Side-chain substitutions in a minibinder against a multi-ubiquitin domain-containing protein

The starting design was a 65-residue minibinder that laid two helices against a multi-ubiquitin domain-containing protein from Domibacillus epiphyticus. All structures and binding effects described here were computed, and none was measured.

Target sequence: MITLTKNKDLNLTVVNIEEHSKEGKPVPKHNVNYKFRVDKIMVVSETRFLTGRNILIKAGLVPPDNYRLDMKLKGGSTRKIELDEEVDFATPGLERFLTLPLDQTEGTCNGTIA

Starting design: QKKEEIKREIREALKEAIKSIRSLYNYAERNRSKMSKEDRATIREMMRIYSRIAARLLKSLKELQ

This is the structural model for those sequences.
């Protein structure tokens, strides 16, 4: 009765997405943890895909509806990520994520750590 | 209703972070003699990352009281 799958339940291989993209190294598509930045907040995902909403929540940026999320690609371009859009951390050239608070209805200065 | 849904999302994320911390701790205990210095450093970094996120989420949850 040794079906513990003990090494299969935890994976210690961590890929820094930003470093891989800057070095031109492909990000693995399986059996890795994905380390990345949302603004200055370090995040690790155990899954290859997360929605924009879940990226924000994992970074502690709640409620996610109050933020715009962008991915920054190698070469400097950015692309908006919708909250329900799944992001593939193995996307070629993906470096990091950026946020912008969306609360502008009253011109209030809302300080968020984003 | 909306506030309760946000609280639920925060609690789920907090639960995931805590589970990850516990899994890393248990792995380190089980594999203490087999782990490389690099693996040990990786575990420490991941636990630190998850702990900071958990603290941020807990603070957010308290502010929604």
């Amino acid at each position: 009765m040794i079906t513990l799958t003990k090494n299969k339940d935890l994976n210690l291989t961590v890929v820094n997405i930003e470093e891989h993209s800057k070095e031109g190294k492909p990000v693995p598509k399986h059996n890795v943890n994905y380390k990345f930045r949302v603004d200055k907040i370090m995040v690790v995902s155990e899954t290859r895909f997360l929605t924009g909403r879940n990226i924000l929540i994992k970074a502690g940026l709640v409620p996610p509806d109050n933020y715009r999320l962008d991915m920054k690609l190698k070469g400097g371009s950015t692309r908006k990520i919708e909250l329900d859009e799944e992001v593939d951390f193995a996307t070629p050239g993906l470096e990091r994520f950026l946020t912008l608070p969306l609360d502008q209805t009253e011109g209030t200065c809302n300080g968020t750590i984003a | 209703q909306k506030k309760e849904e946000i609280k639920r999302e925060i609690r789920e994320a907090l639960k995931e972070a805590i589970k990850s911390i516990r899994s890393l701790y248990n792995y380190a205990e089980r594999n203490r003699s087999k782990m490389s210095k690099e693996d040990r450093a990786t575990i420490r970094e991941m636990m630190r990352i998850y702990s900071r996120i958990a603290a941020r989420l807990l603070k957010s949850l308290k502010e929604l009281q």

On the binder's first helix, Ile6, Glu9 and Ile10 met a target patch formed by Arg53, Ile57, Val62 and Pro63. Ser20 hydrogen-bonded to target Glu46, while Leu24 and Tyr27 lay against the target loop carrying Leu10 and Leu12. The second helix ran from that loop across the target's strands, where binder Glu45, Met46, Ile49 and Tyr50 sat, to target Lys58, Ala59 and Gly60. Each variant was built on the best design so far, called the working design.

1. Glu45Gln with Ile53Trp was predicted to bind far more weakly than the working design. The variant could not be placed reliably on the target. Glu45 had formed a salt bridge with target Lys35, and Ile53 had rested against target Lys58 and Ala59. Losing the charge or crowding that space with a large ring could each explain the result.

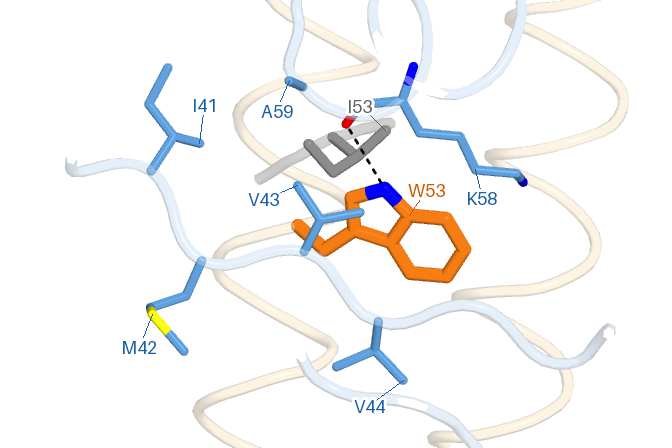
Ile53Trp near target Val43, Lys58 and Ala59, with the old side chain gray, the new one orange and target residues blue. These views use one predicted model apiece and draw its polar contacts as dashes; some don't hold up in repeat predictions, and the text doesn't count them.

2. Glu9Trp with Met46Ile yielded a binder expected to grip the target far less firmly. Trp9 gave up the salt bridge to target Arg53 and spread from Ile57 onto Val62, Pro63 and Pro64. Ile46 only grazed target Val14, whereas methionine had lain against both Val14 and Asn33. The binder shifted and its Tyr50 lost target Val44 and Glu46, so the added packing apparently came at a cost elsewhere.

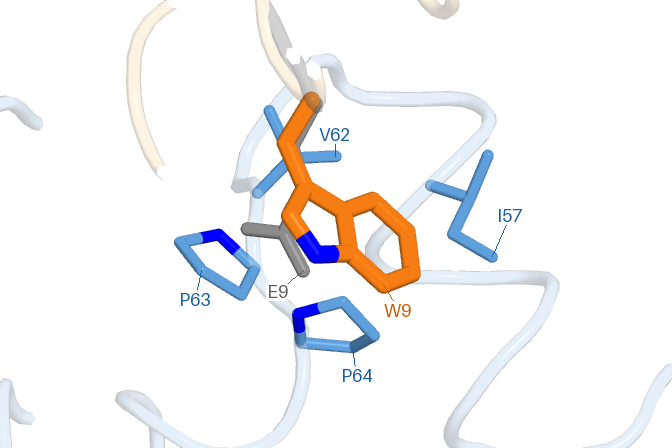
Glu9Trp beside target Ile57, Val62, Pro63 and Pro64, with the old binder overlaid on the new pose.

3. Scoring Tyr50Asp with Arg56Gln suggested much poorer binding, and no dependable pose emerged. Tyr50 had covered target Val44 and hydrogen-bonded to Glu46, while Arg56 had lain along target Ile41 and Gly60. Both replacements were shorter, and aspartate would probably be repelled by target Glu46.

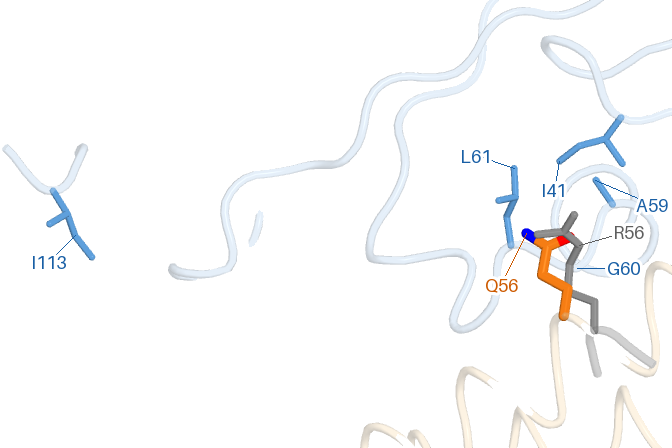
Arg56Gln near target Ile41, Ala59 and Gly60.

4. The Ile10Phe and Thr42Asn variant was predicted to bind worse. Ile10 had contacted target Val62, and Phe10 added Ile57 and Pro64. Asn42 hydrogen-bonded to the backbone of target Leu12 and met Val14, residues that threonine had only brushed. However, binder Arg56 and Leu57 no longer packed against target Gly60, suggesting that the local gains disturbed the second helix.

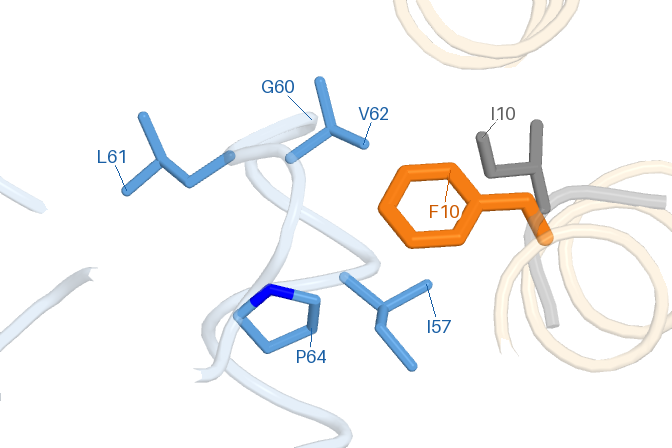
Ile10Phe beside target Ile57, Val62 and Pro64.

5. Compared with the working design, the binder carrying Leu24Gly and Tyr27His showed a large loss of predicted affinity. Gly24 kept only a trace of leucine's contact with target Leu10. His27 retained target Leu12 but traded Leu10 for Asp9, and the pose moved. Removing the cover from Leu10 probably loosened this end of the interface, and glycine also tends to destabilize helices.

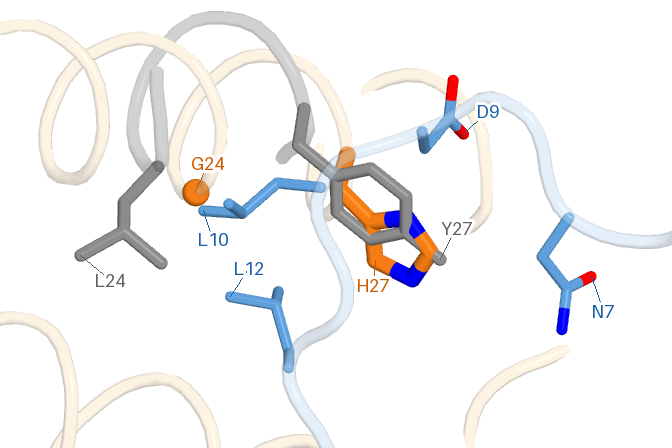
Tyr27His and Leu24Gly near target Asp9, Leu10 and Leu12.

6. Tyr27Phe with Arg30Lys weakened modelled binding. Phe27 lay against target Leu10 and Leu12 as tyrosine had, and neither residue at binder position 30 made a lasting contact. The contacts did not explain the loss.

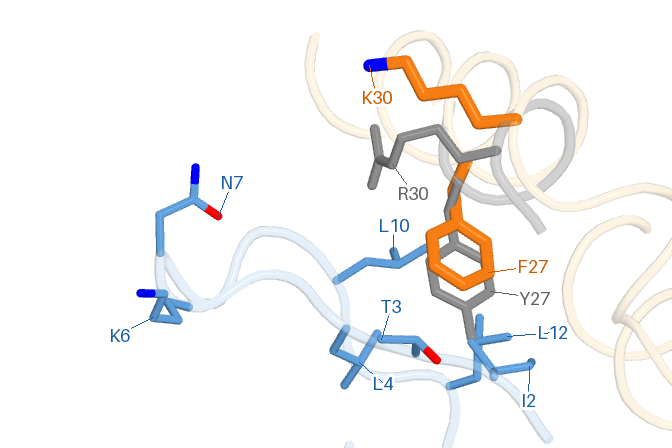
Tyr27Phe and Arg30Lys near target Asn7, Leu10 and Leu12.

7. Glu45Lys with Ile53Phe came out far weaker than the working design in the predictions, with no trustworthy placement. Lys45 replaced the salt-bridge partner of target Lys35 with a like charge. Phe53 again introduced a ring where isoleucine had fitted against target Lys58 and Ala59. As in the first variant, charge and bulk could not be separated.

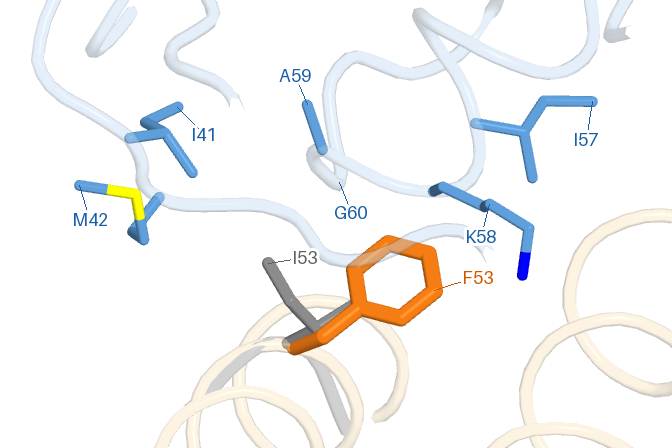
Ile53Phe near target Lys58 and Ala59, with the variant overlaid on the earlier design's pose.

8. Ser20Val with Ile53Gly gave a binder expected to hold the target much less firmly. Its position on the target was uncertain. Valine could not supply serine's hydrogen bond to target Glu46, and glycine left no side chain to meet target Lys58 and Ala59. Either loss may have been responsible.

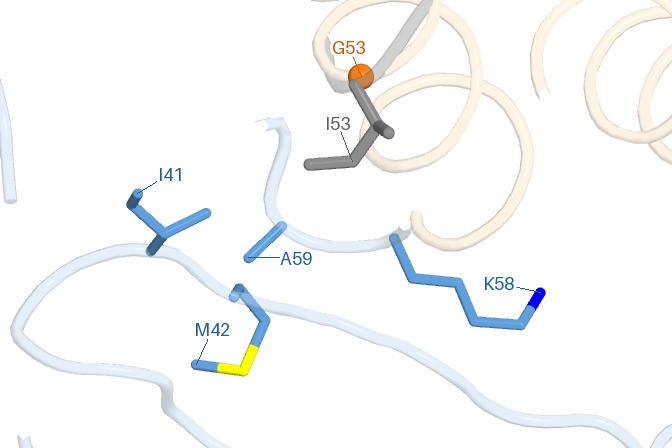
Ile53Gly near target Lys58 and Ala59, with the variant overlaid on the earlier design's pose.

9. Scoring Arg30Asp with Glu45Asp suggested better binding, and this variant became the working design. Asp45 kept the salt bridge to target Lys35, while Asp30, like arginine, had no regular partner. Binder Tyr50 now also packed against target Glu46, Ile53 moved from target Ala59 to Val43, and Arg56 hydrogen-bonded to the backbone of target Lys58, although Leu57 left target Gly60. The shorter acid may have reseated the helix, but neither substitution was tested alone.

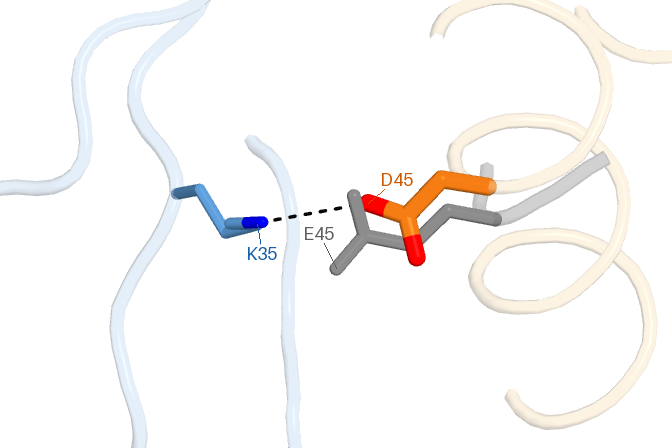
Glu45Asp beside target Lys35.

10. The Lys2Val and Glu9Gln variant was predicted to bind far worse. Val2 lost lysine's faint contact with target Asp65, Gln9 touched target Ile57 as glutamate had, and binder Tyr50 lost its packing against target Glu46. These changes seemed small for such a drop. Lost attraction to target Asp65 and Arg53 may have contributed, although the Arg53 salt bridge was not evident in this working design.

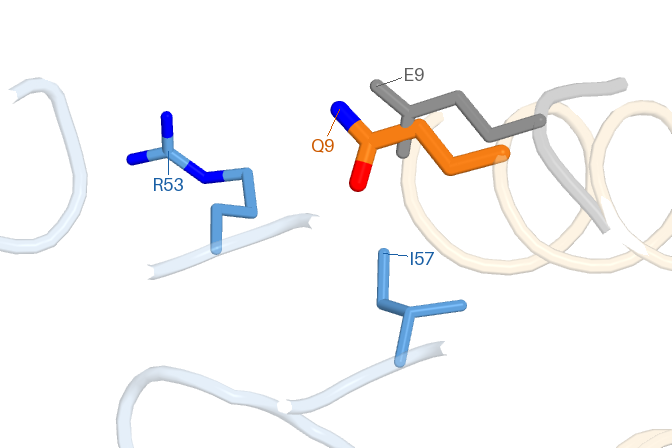
Glu9Gln beside target Arg53 and Ile57.

11. Against the working design, Asn26Asp with Ser60Tyr showed a large loss of computed affinity and gave no reliable pose. Asn26 had made no persistent target contact, and Ser60 had just skimmed target Gly60 and Val62. Tyrosine may have been too large to sit so close to that loop.

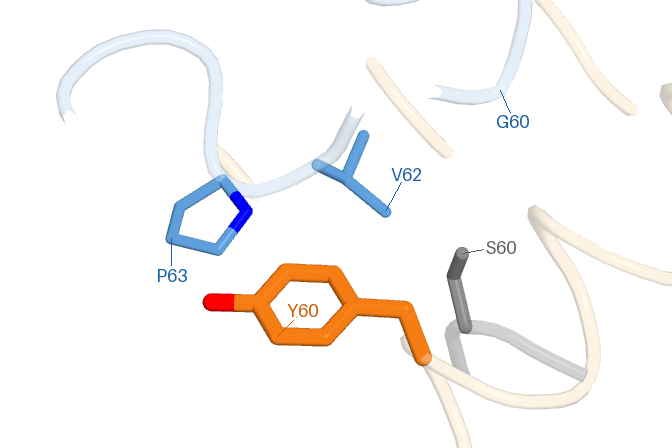
Ser60Tyr near target Gly60, Val62 and Pro63.

12. Thr42Ser with Ser60Tyr greatly weakened predicted binding, again leaving the placement unresolved. Thr42 now rested against target Leu12, and serine lacked its methyl group. A second large loss involving Tyr60 supported the idea of crowding near target Gly60 and Val62, without isolating it.

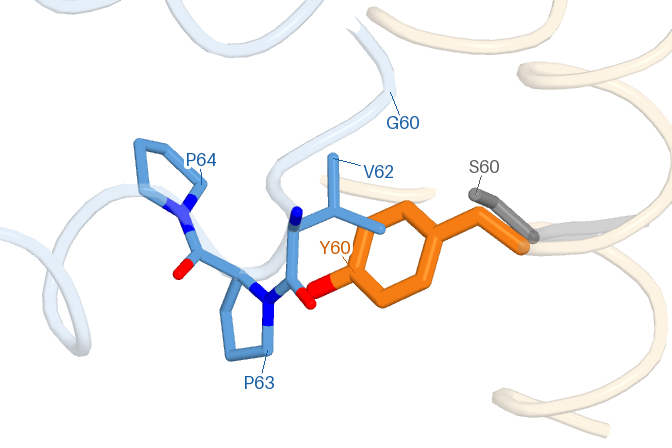
Ser60Tyr near target Gly60, Val62, Pro63 and Pro64, with the variant overlaid on the earlier design's pose.

13. Thr42Ser with Tyr50Ala was computed to bind far more weakly than the working design, and no convincing complex formed. Alanine could neither cover target Val44 nor hydrogen-bond to Glu46. That was the larger chemical change, though the lost methyl group beside target Leu12 may also have mattered.

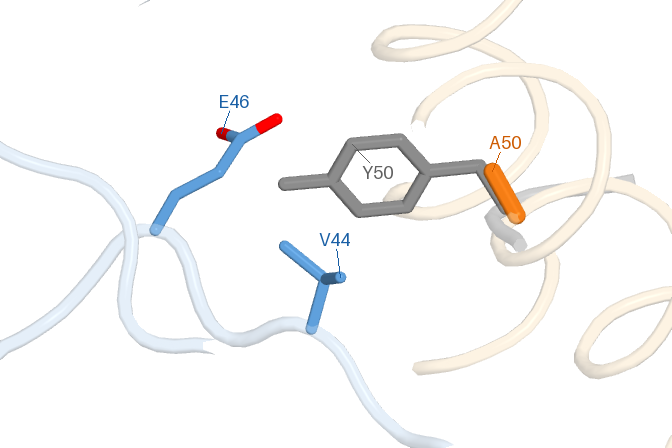
Tyr50Ala beside target Val44 and Glu46.

14. Ile43Leu with Ile53Gln yielded a binder predicted to grip less firmly. Leu43 lost isoleucine's contact with target Leu12, and Gln53 exchanged packing against target Val43 for a hydrogen bond to the Val44 backbone. Binder Lys2 gained a salt bridge to target Asp65, but Tyr50 stopped packing against target Glu46. The new polar contacts apparently did not repay the lost packing.

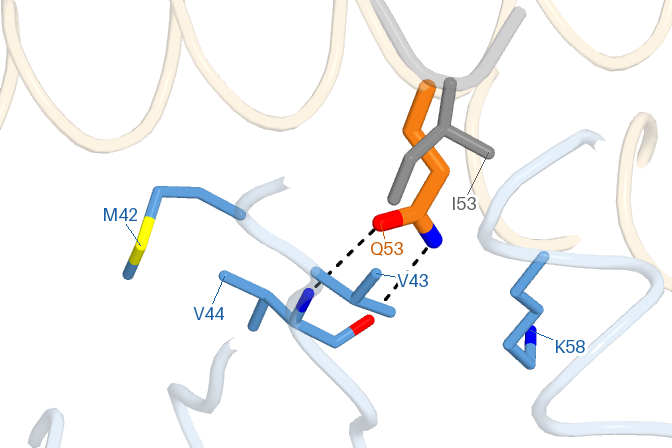
Ile53Gln beside target Met42, Val43, Val44 and Lys58.

15. Scoring Ile6Leu with Met46Leu suggested better binding, and both were carried into the working design. Leu6 kept target Pro63 and added Ile57 and Pro64, while Leu46 kept target Val14 but released Asn33. Binder Ser60 took up contact with target Val62 as Ile10 withdrew. Leucine branches farther from the backbone than isoleucine, which may have improved its reach at both sites, but the credit could not be divided.

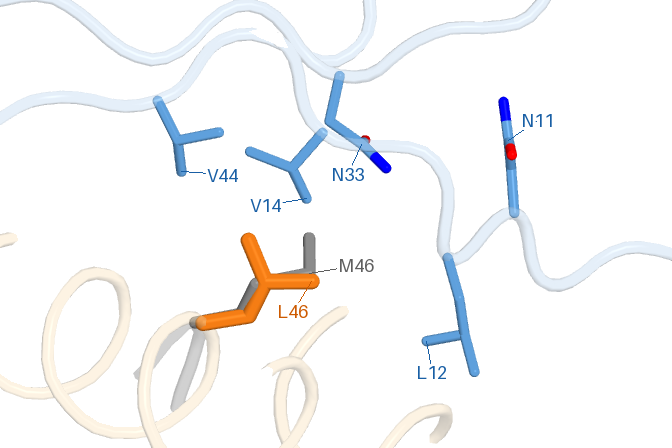
Met46Leu near target Leu12, Val14, Asn33 and Val44.

16. The Ile10Leu and Arg56His variant was predicted to bind far worse and could not be positioned with confidence. Ile10 had only lightly touched target Ile57 and Val62. Arg56 had lain along target Ile41, Ala59 and Gly60 and hydrogen-bonded to the backbone of Met42, Lys58 and Ala59. Histidine probably lacked the reach and the hydrogen-bond donors to replace it.

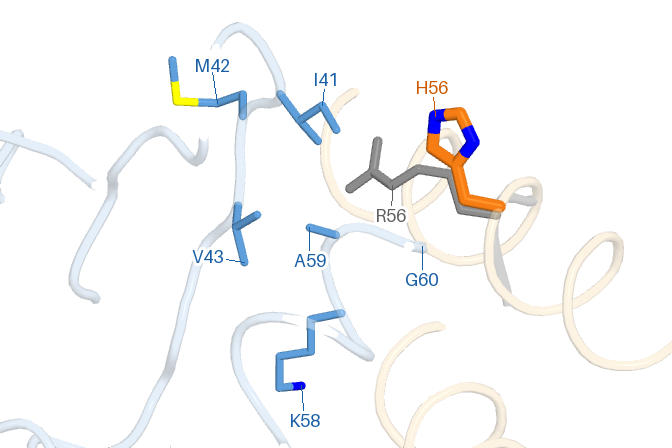
Arg56His near target Ile41, Met42, Lys58 and Ala59, with the variant overlaid on the earlier design's pose.

The best design overall was variant 15, carrying Ile6Leu, Arg30Asp, Glu45Asp and Met46Leu. It was predicted to bind far better than the starting design, with a confidently modelled interface in which binder Glu9 again formed a salt bridge with target Arg53.

Final design: QKKEELKREIREALKEAIKSIRSLYNYAEDNRSKMSKEDRATIRDLMRIYSRIAARLLKSLKELQ

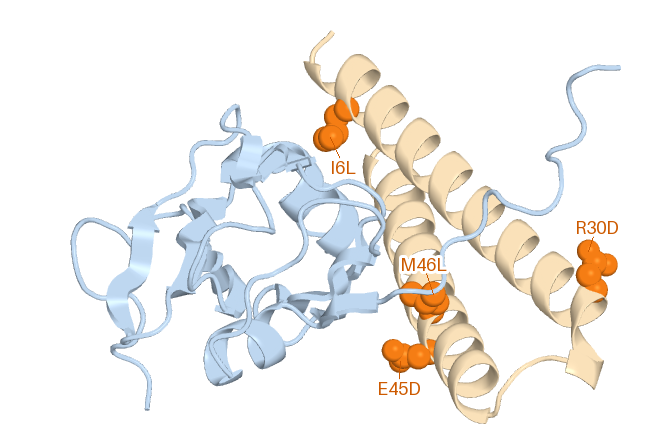
The final complex, with the target pale blue, the binder pale orange and the side chains that differ from the start as orange spheres.

Because substitutions always came in pairs, the preferences at single positions remained inferences. The predictions favored aliphatic binder residues over the target's nonpolar patches: Leu6 against Ile57, Pro63 and Pro64, Leu46 against Val14, and Ile53 against Val43. Binder Ile49, never varied, spanned the target's strands. The target loop bearing Leu10 and Leu12 was best covered by binder Leu24, Tyr27, Thr42 and Ile43.

Among polar contacts, the predictions favored acids at binder positions 9 and 45, facing target Arg53 and Lys35, and the hydroxyls of Ser20 and Tyr50 toward target Glu46. They also favored a long arginine at binder position 56 to reach the target backbone, and a small residue at 60. The changes to avoid were rings or glycine at binder position 53, tyrosine at 60, shorter side chains at 24, 50 or 56, and loss of either acid. Added contacts did not suffice when the rest of the interface slipped.